# Mutations in a nanobody designed against a Moorena lectin

The target was a lectin from Moorena: MATFKSVSGDDHEHIYGGVDQNGKMWGEGFTVTKGDPGCYTITFNPDKQFREKPGVVASVYVDENNTYSVPNLSVSVSNVSVSSFDCYTTNEDGDLKRAPFTFIAFGEKKK

The starting nanobody, numbered sequentially along its chain, was: QVQLVESGGGLVQAGGSLRLSCAASGFDFGLYPMAWYRQAPGKQRELVAAITSQGYRYYADFVKGRFTISRGNAKNTVYLQMNSLSVEDTAVYYCATRVKDSSGYPHQYWGQGTQVTVSS

Structure prediction before any mutation:
Amino acid sequence: MATFKSVSGDDHEHIYGGVDQNGKMWGEGFTVTKGDPGCYTITFNPDKQFREKPGVVASVYVDENNTYSVPNLSVSVSNVSVSSFDCYTTNEDGDLKRAPFTFIAFGEKKK
Amino acid sequence: QVQLVESGGGLVQAGGSLRLSCAASGFDFGLYPMAWYRQAPGKQRELVAAITSQGYRYYADFVKGRFTISRGNAKNTVYLQMNSLSVEDTAVYYCATRVKDSSGYPHQYWGQGTQVTVSS
């Protein structure tokens, strides 16, 4: 894991990992709280907080052993803050469905 | 100070309809998901339907297209339209949400519930 400096000289933080219906698949610096089916909250550990809203990208994770069972799923990121963000996984009709996903959160480190 | 207040329950004949409402206060309603649960006597509370802040919806398999969840963000209210009711739908229906604390950890909150009784 690399630390990068902004043009202002502040360090950047990035937190990344994988999430499924059982919670965290891998990664450090966060916890996962499962909501209703297809709803997830990723909460950054206290020592991994951002100064301002981080950038967050997420992608549905296709397990090679189960690729035939997860077609046409999407992940959306919502409610991003310095301490957490939410993800929703849905099928092509917009219905919530459980799916694993990976994410990267990146931004300036809290001092 | 999260408050959830259900209304619209009552007695209805099988095949009938009811519309439940849940008025929410004490949090920024438009940012949080809302859900309806139900609990029949002697049974565990079970999820009926959920709706995200973005409008994505979940329905339990037993709903089978009979119920519709919706939200009116301007009124801080979530609704459950219940059609084609059967005796098996008799339960107390609870409105629920998860609201994040200052550390970003979500906590579950419940309303008091509204009774739905379906007579044959």
């Amino acid at each position: 894991m690399a630390t990068f400096k902004s043009v202002s000289g502040d360090d950047h933080e990035h937190i990344y990992g994988g999430v499924d219906q059982n919670g965290k698949m891998w990664g450090e610096g966060f916890t996962v709280t499962k909501g209703d089916p297809g709803c997830y909250t990723i909460t950054f550990n206290p020592d991994k907080q951002f100064r301002e809203k981080p950038g967050v990208v997420a992608s549905v994770y296709v397990d090679e052993n189960n690729t035939y069972s997860v077609p046409n799923l999407s992940v959306s990121v919502s409610n991003v803050s310095v301490s957490s963000f939410d993800c929703y996984t849905t099928n092509e009709d917009g219905d919530l469905k459980r799916a694993p996903f990976t994410f990267i959160a990146f931004g300036e480190k809290k001092k | 100070q999260v408050q959830l207040v259900e209304s619209g329950g009552g007695l209805v004949q099988a095949g009938g309809s009811l519309r439940l409402s849940c008025a929410a206060s004490g949090f920024d309603f438009g940012l949080y998901p809302m859900a309806w649960y139900r609990q029949a006597p002697g049974k565990q509370r079970e999820l009926v339907a959920a709706i995200t802040s973005q409008g994505y919806r979940y329905y339990a398999d037993f709903v089978k297209g009979r119920f519709t969840i919706s939200r009116g963000n301007a009124k801080n209210t979530v609704y459950l339209q219940m059609n084609s009711l059967s005796v098996e739908d008799t339960a107390v229906y609870y409105c629920a949400t998860r609201v994040k604390d200052s550390s970003g950890y979500p906590h579950q909150y419940w309303g008091q519930g509204t009774q739905v009784t379906v007579s044959s």

All structures and effects on binding were computed predictions rather than measurements.

## Thr52Phe

Thr52, in the nanobody's CDR2 loop, packed against target Tyr88 and Leu96. Engineered into the starting design, Thr52Phe loosened predicted binding, so that design remained the current lead. No reliable binding pose emerged, perhaps because the ring needed more room than threonine.

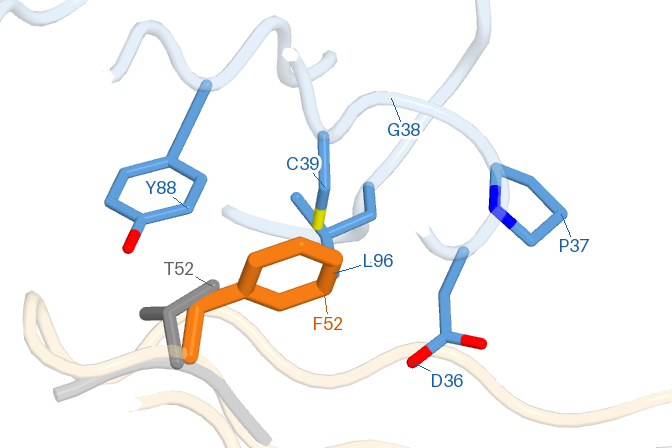
Thr52Phe overlaid on the earlier pose, with the old side chain gray, the new one orange, and target residues, including Tyr88 and Leu96, blue. In every panel, a dashed line is a polar contact in that particular model; the description keeps to bonds found in a majority of the models.

## Gly104Gln

The backbone of Gly104, in CDR3, hydrogen-bonded to target Thr43. When Gly104Gln was introduced, the computed verdict was impairment. The variant could not be placed with confidence; a side chain may have restricted the loop's shape.

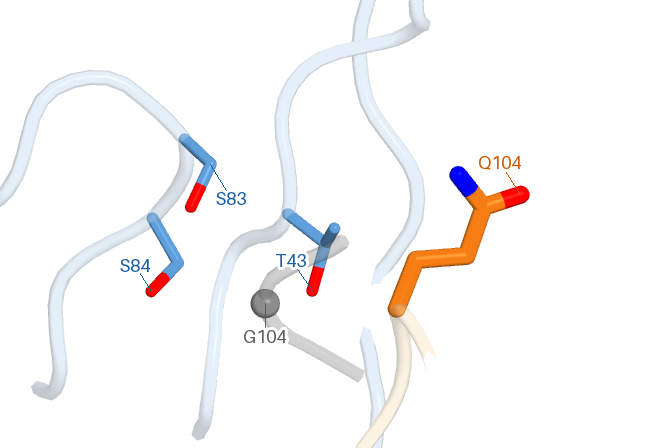
Gly104Gln overlaid on the earlier pose near target Thr43, Ser83 and Ser84.

## Arg98Lys

CDR3 Arg98 lay against target Gly35 and formed a salt bridge with Asp36. With Arg98Lys, predicted binding got worse. The pose was uncertain, but positive charge alone apparently could not replace arginine's reach and broad, flat tip.

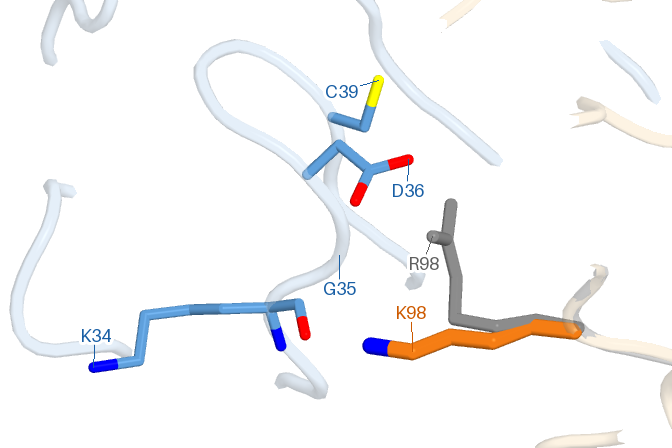
Arg98Lys overlaid on the earlier pose near target Gly35 and Asp36.

## Arg57His

CDR2 Arg57 shared a backbone-to-backbone hydrogen bond with target Leu96. The bottom line on Arg57His was poorer predicted binding, without a dependable pose. Histidine has the same backbone groups, so that contact did not explain the loss.

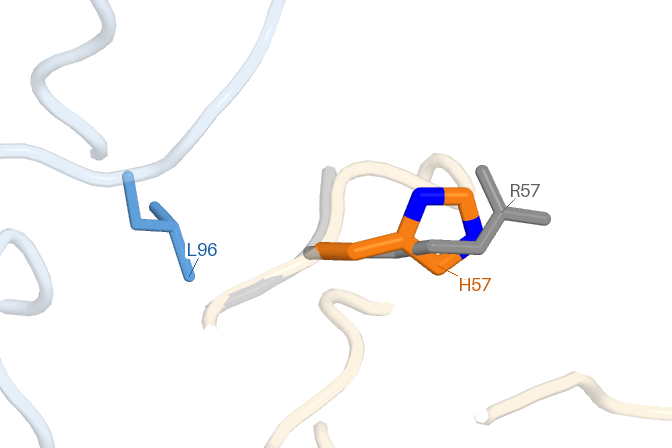
Arg57His overlaid on the earlier pose near target Leu96.

## Gly104Arg

Arginine replaced the CDR3 glycine whose backbone bonded to target Thr43. Modelled binding strength seemed lower than for the current lead. The complex was poorly defined, and lost backbone freedom was again a possible cause.

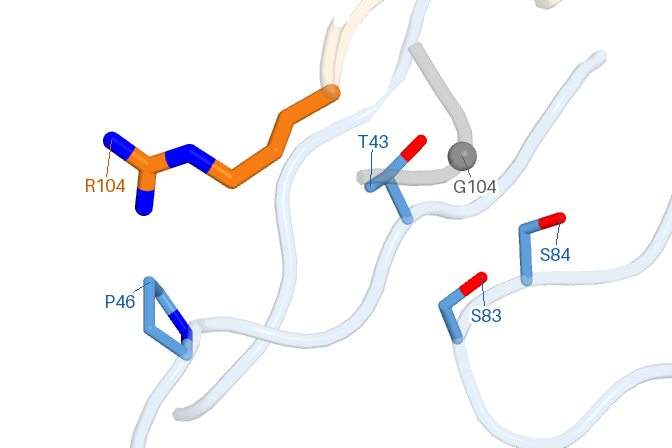
Gly104Arg overlaid on the earlier pose near target Thr43 and Pro46.

## Tyr56Lys + Tyr58Phe

In CDR2, Tyr56 contacted target Tyr88, Thr90, Gly94 and Leu96, while Tyr58 touched target Pro37 and Leu96. Engineered into the current lead, Tyr56Lys + Tyr58Phe weakened predicted binding and left no trustworthy pose. Losing the ring at position 56 plausibly cost packing, although the pair's effects could not be separated.

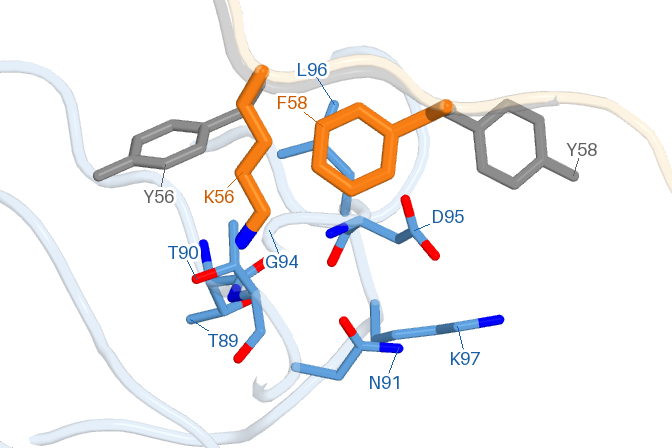
Tyr56Lys + Tyr58Phe overlaid on the earlier pose near target Thr90, Gly94 and Leu96.

## Thr52Asn

Asparagine replaced the CDR2 threonine beside target Tyr88 and Leu96. The predicted verdict was impaired binding. New contacts could not be assigned, but a polar amide probably suited these largely nonpolar neighbors less than compact, methyl-bearing threonine did.

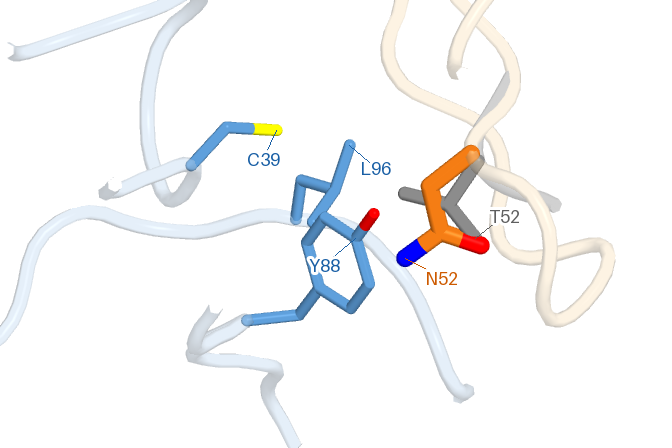
Thr52Asn overlaid on the earlier pose near target Cys39, Tyr88 and Leu96.

## Ser103Ile

CDR3 Ser103 only grazed target Thr43 and Ser83. When it came to Ser103Ile, computed binding got worse, and no convincing pose was found. With little contact to lose, the cost may have come from a bulky, branched residue constraining the loop.

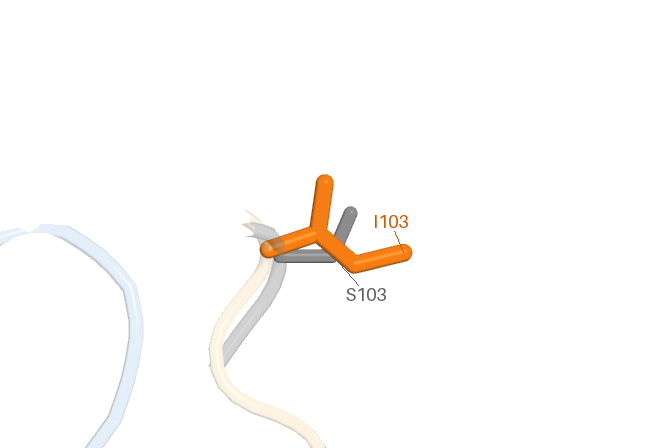
Ser103Ile, with no target residue close enough to be drawn.

## Ser103Gly

Ser103Gly removed the side chain of that serine, at the fringe of target Thr43 and Ser83. The upshot was greatly improved predicted binding, and the variant became the current lead.

Gly103 itself merely brushed target Thr43, Gln49 and Ser83, but nanobody Tyr105 now packed against target Thr43. Glycine permits backbone angles that other residues disfavor, so it probably helped indirectly, by letting the loop settle.

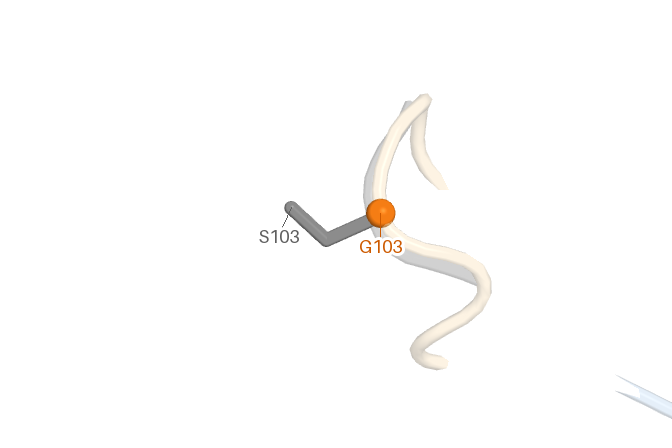
Ser103Gly, with no target residue close enough to be drawn.

## Ser53Asn + Arg98Trp

In the current lead, CDR2 Ser53 had no consistent target contact, and CDR3 Arg98 touched target Gly35 without its earlier salt bridge. Predicted binding strength for Ser53Asn + Arg98Trp was higher, and both mutations were carried forward.

Asn53 hydrogen-bonded to target Tyr88, while Trp98 covered target Thr33 and Gly35. The amide's longer reach, the indole's broad face against the strand, or both could have been responsible.

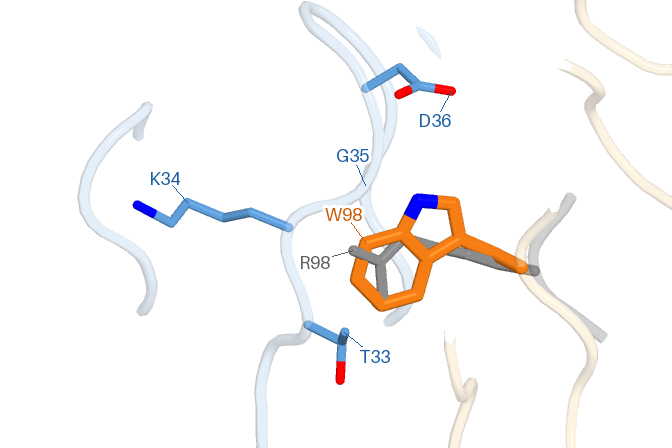
Arg98Trp beside target Thr33, Lys34, Gly35 and Asp36.

## Lys100Val

CDR3 Lys100 made a hydrogen bond to target Ser84 and a salt bridge with Asp86. Built into the current lead, Lys100Val sharply loosened predicted binding. No credible pose remained, probably because short, uncharged valine could supply neither interaction.

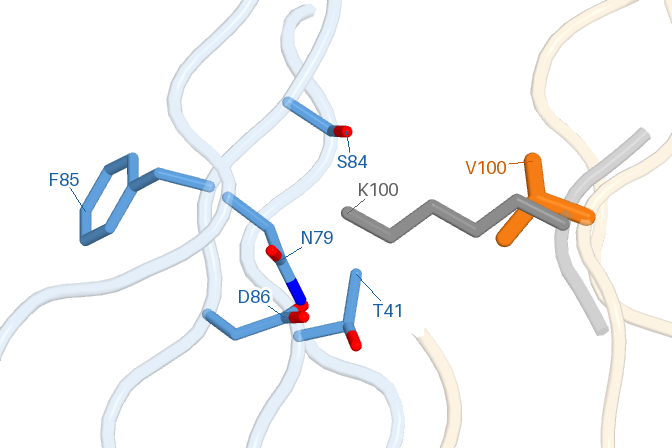
Lys100Val overlaid on the earlier pose near target Ser84 and Asp86.

## Gly104Thr

Nanobody Gly104 still held target Thr43 through its backbone. Once Gly104Thr was introduced, the computed verdict was severe impairment. The binding geometry was uncertain; threonine branches close to the backbone, which may have been especially awkward in this loop.

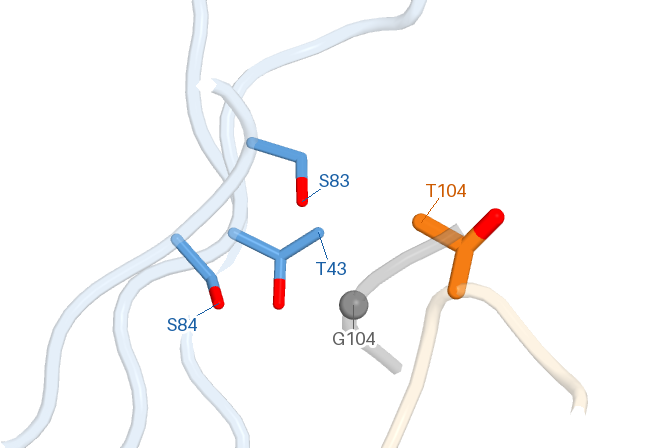
Gly104Thr near target Thr43, Ser83 and Ser84.

## Gln54Leu

CDR2 Gln54, originally hydrogen-bonded to target Ser78, rested against target Tyr88 in the current lead. With Gln54Leu, predicted binding got better, and the mutation was kept. Leu54 touched the same tyrosine, suggesting that a hydrocarbon side chain suited the ring better than an amide did.

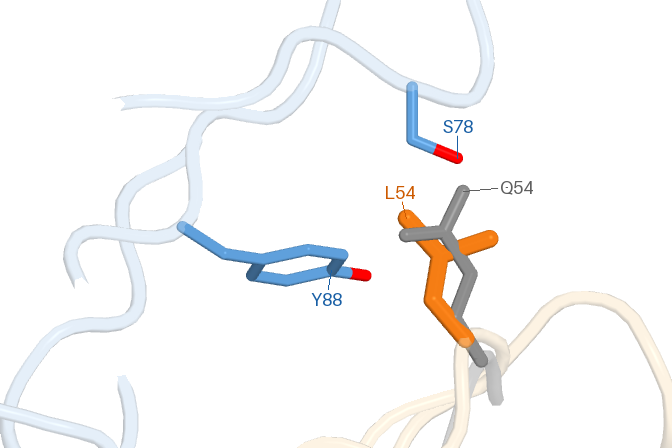
Gln54Leu beside target Ser78 and Tyr88.

## Ala50Lys

CDR2 Ala50 sat against target Asp36. The bottom line on Ala50Lys was much poorer predicted binding.

Lys50 formed a salt bridge with target Asp36 and touched Cys39. However, nanobody Leu47 lost target Pro37, and Trp98 lost target Thr33 and Gly35, both contacting Asp36 instead. Accommodating the long side chain apparently cost more than the charge pair returned.

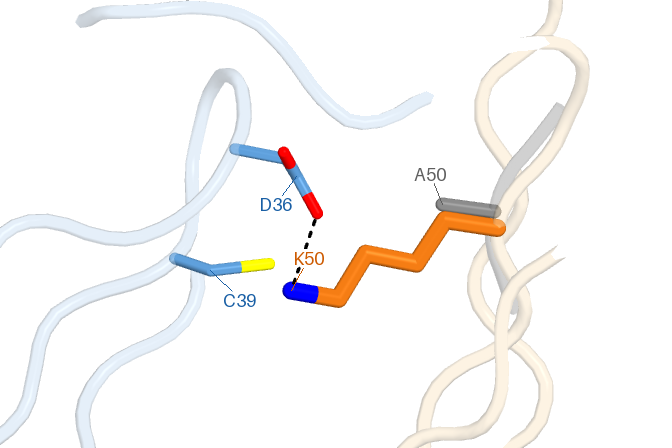
Ala50Lys beside target Asp36 and Cys39.

## Tyr56Phe

CDR2 Tyr56 now hydrogen-bonded to target Ser76 and packed against it and target Tyr88, Thr90, Gly94 and Leu96. Modelled binding strength for Tyr56Phe seemed about level with the current lead, which kept tyrosine. Phenylalanine lost the hydrogen bond but preserved the packing, implying that the ring mattered more than the hydroxyl.

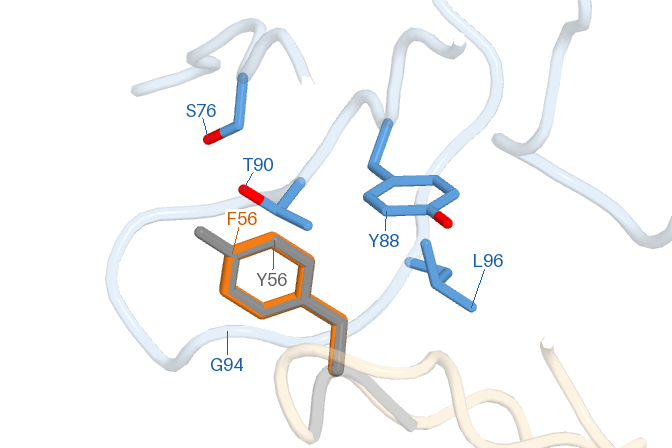
Tyr56Phe among target Ser76, Tyr88, Thr90, Gly94 and Leu96.

## Gly104Leu

Leucine replaced the CDR3 glycine bonded to target Thr43. Engineered into the current lead, the mutation loosened predicted binding. Leu104 leaned on target Thr43 and Pro46, but the backbone hydrogen bond disappeared. Nanobody Lys100 also lost its salt bridge with target Asp86 while gaining a hydrogen bond to Ser83. The new contacts apparently did not compensate.

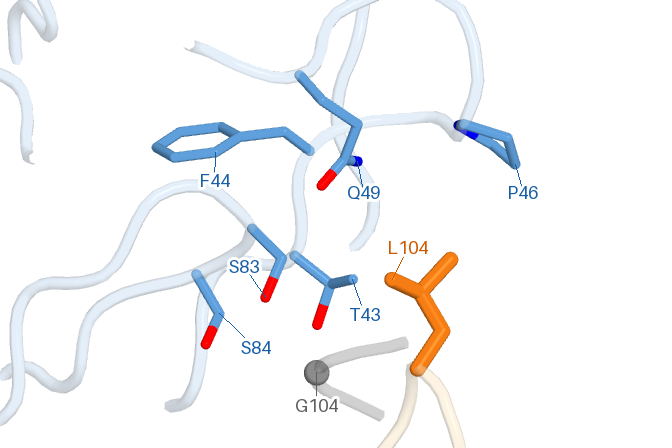
Gly104Leu near target Thr43, Pro46 and Ser83.

## Thr52Pro + Asn53Met

In CDR2, Thr52 touched target Tyr88 and Leu96, and Asn53 hydrogen-bonded to target Ser78 and Tyr88. When Thr52Pro + Asn53Met was introduced, the predicted verdict was a large impairment.

Pro52 retained the packing and reached target Cys39, but Met53 scarcely met its neighbors. Nanobody Leu31 lost its backbone bond to target Asn79, and Tyr56 lost target Gly94. Missing hydrogen bonds, proline's rigidity, or both may have unsettled the interface.

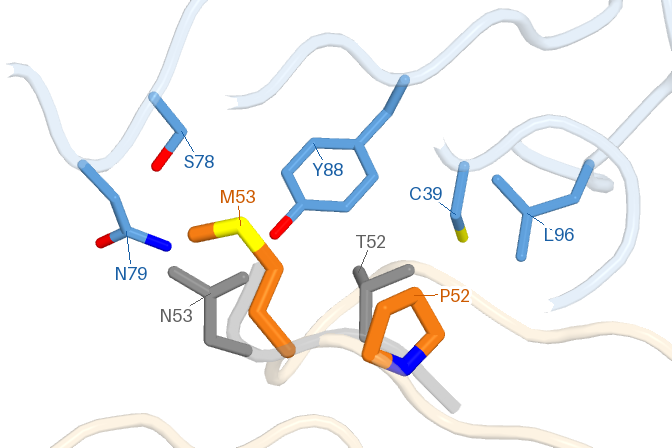
Thr52Pro + Asn53Met near target Ser78, Asn79, Tyr88 and Leu96.

## Tyr105Leu + Pro106Tyr

In CDR3, Tyr105 lay against target Thr43, and Pro106 against target Thr33 and Thr41. As for Tyr105Leu + Pro106Tyr, computed binding got far worse. The nanobody could not be positioned reliably; altered packing or the loss of proline's backbone constraint might have contributed.

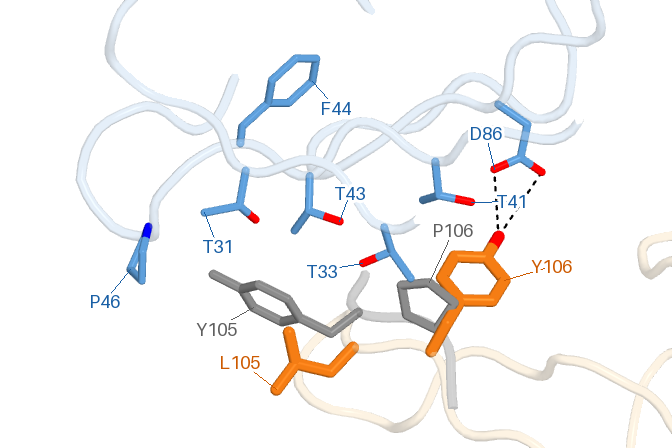
Tyr105Leu + Pro106Tyr near target Thr33, Thr41 and Thr43.

## Leu31His + Gly104Gln

CDR1 Leu31 and CDR3 Gly104 made backbone hydrogen bonds to target Asn79 and Thr43, respectively. The net result of Leu31His + Gly104Gln was poorer predicted binding.

His31 kept its bond and added packing against target Asn79. Gln104 lost its bond, and nanobody Lys100 lost its salt bridge with target Asp86. The earlier Gly104Gln result made glutamine the likelier cause, leaving histidine's own effect unknown.

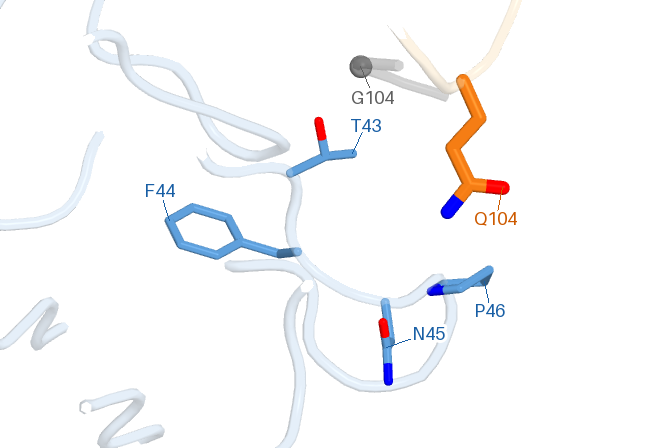
Gly104Gln near target Thr43, Phe44 and Pro46, with the old nanobody overlaid on the new pose.

## The resulting design

The best design carried Ser53Asn + Gln54Leu + Arg98Trp + Ser103Gly and was predicted to bind far better than the start, with a confidently modelled interface.

Its sequence was: QVQLVESGGGLVQAGGSLRLSCAASGFDFGLYPMAWYRQAPGKQRELVAAITNLGYRYYADFVKGRFTISRGNAKNTVYLQMNSLSVEDTAVYYCATWVKDSGGYPHQYWGQGTQVTVSS

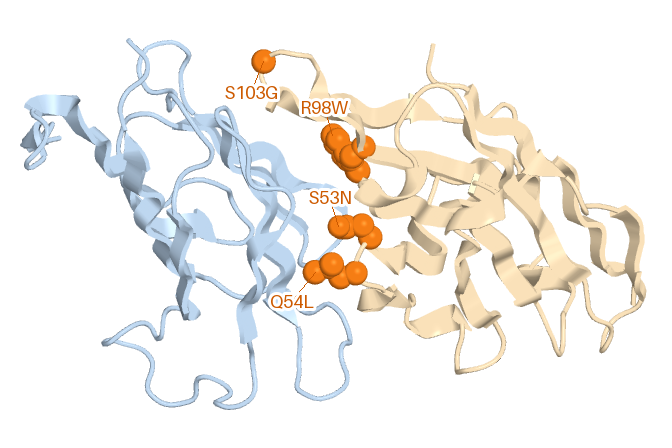
The final complex, with the target pale blue, the nanobody pale orange, and side chains that differ from the start as orange spheres.

## What the predictions favored

In CDR2, the predictions favored close packing around target Tyr88 and Leu96: compact Thr52, nonpolar Leu54 and an aromatic ring at 56, with or without a hydroxyl. The best design also used Arg57's backbone and Tyr58's ring there. Hydrogen-bonding Asn53 and aromatic CDR3 Trp98 were favored as a pair.

In CDR3, they favored positively charged Lys100 opposite target Asp86 and glycines at 103 and 104, with Tyr105 and Pro106 resting on the target's threonine-rich strand.

Changes to avoid included every side chain tried at nanobody position 104, isoleucine at 103, valine at 100, phenylalanine or asparagine at 52, histidine at 57, and lysine at 50 or 98. At positions 50 and 104, small residues that preserved the surrounding contacts fared better than larger ones that made new contacts of their own.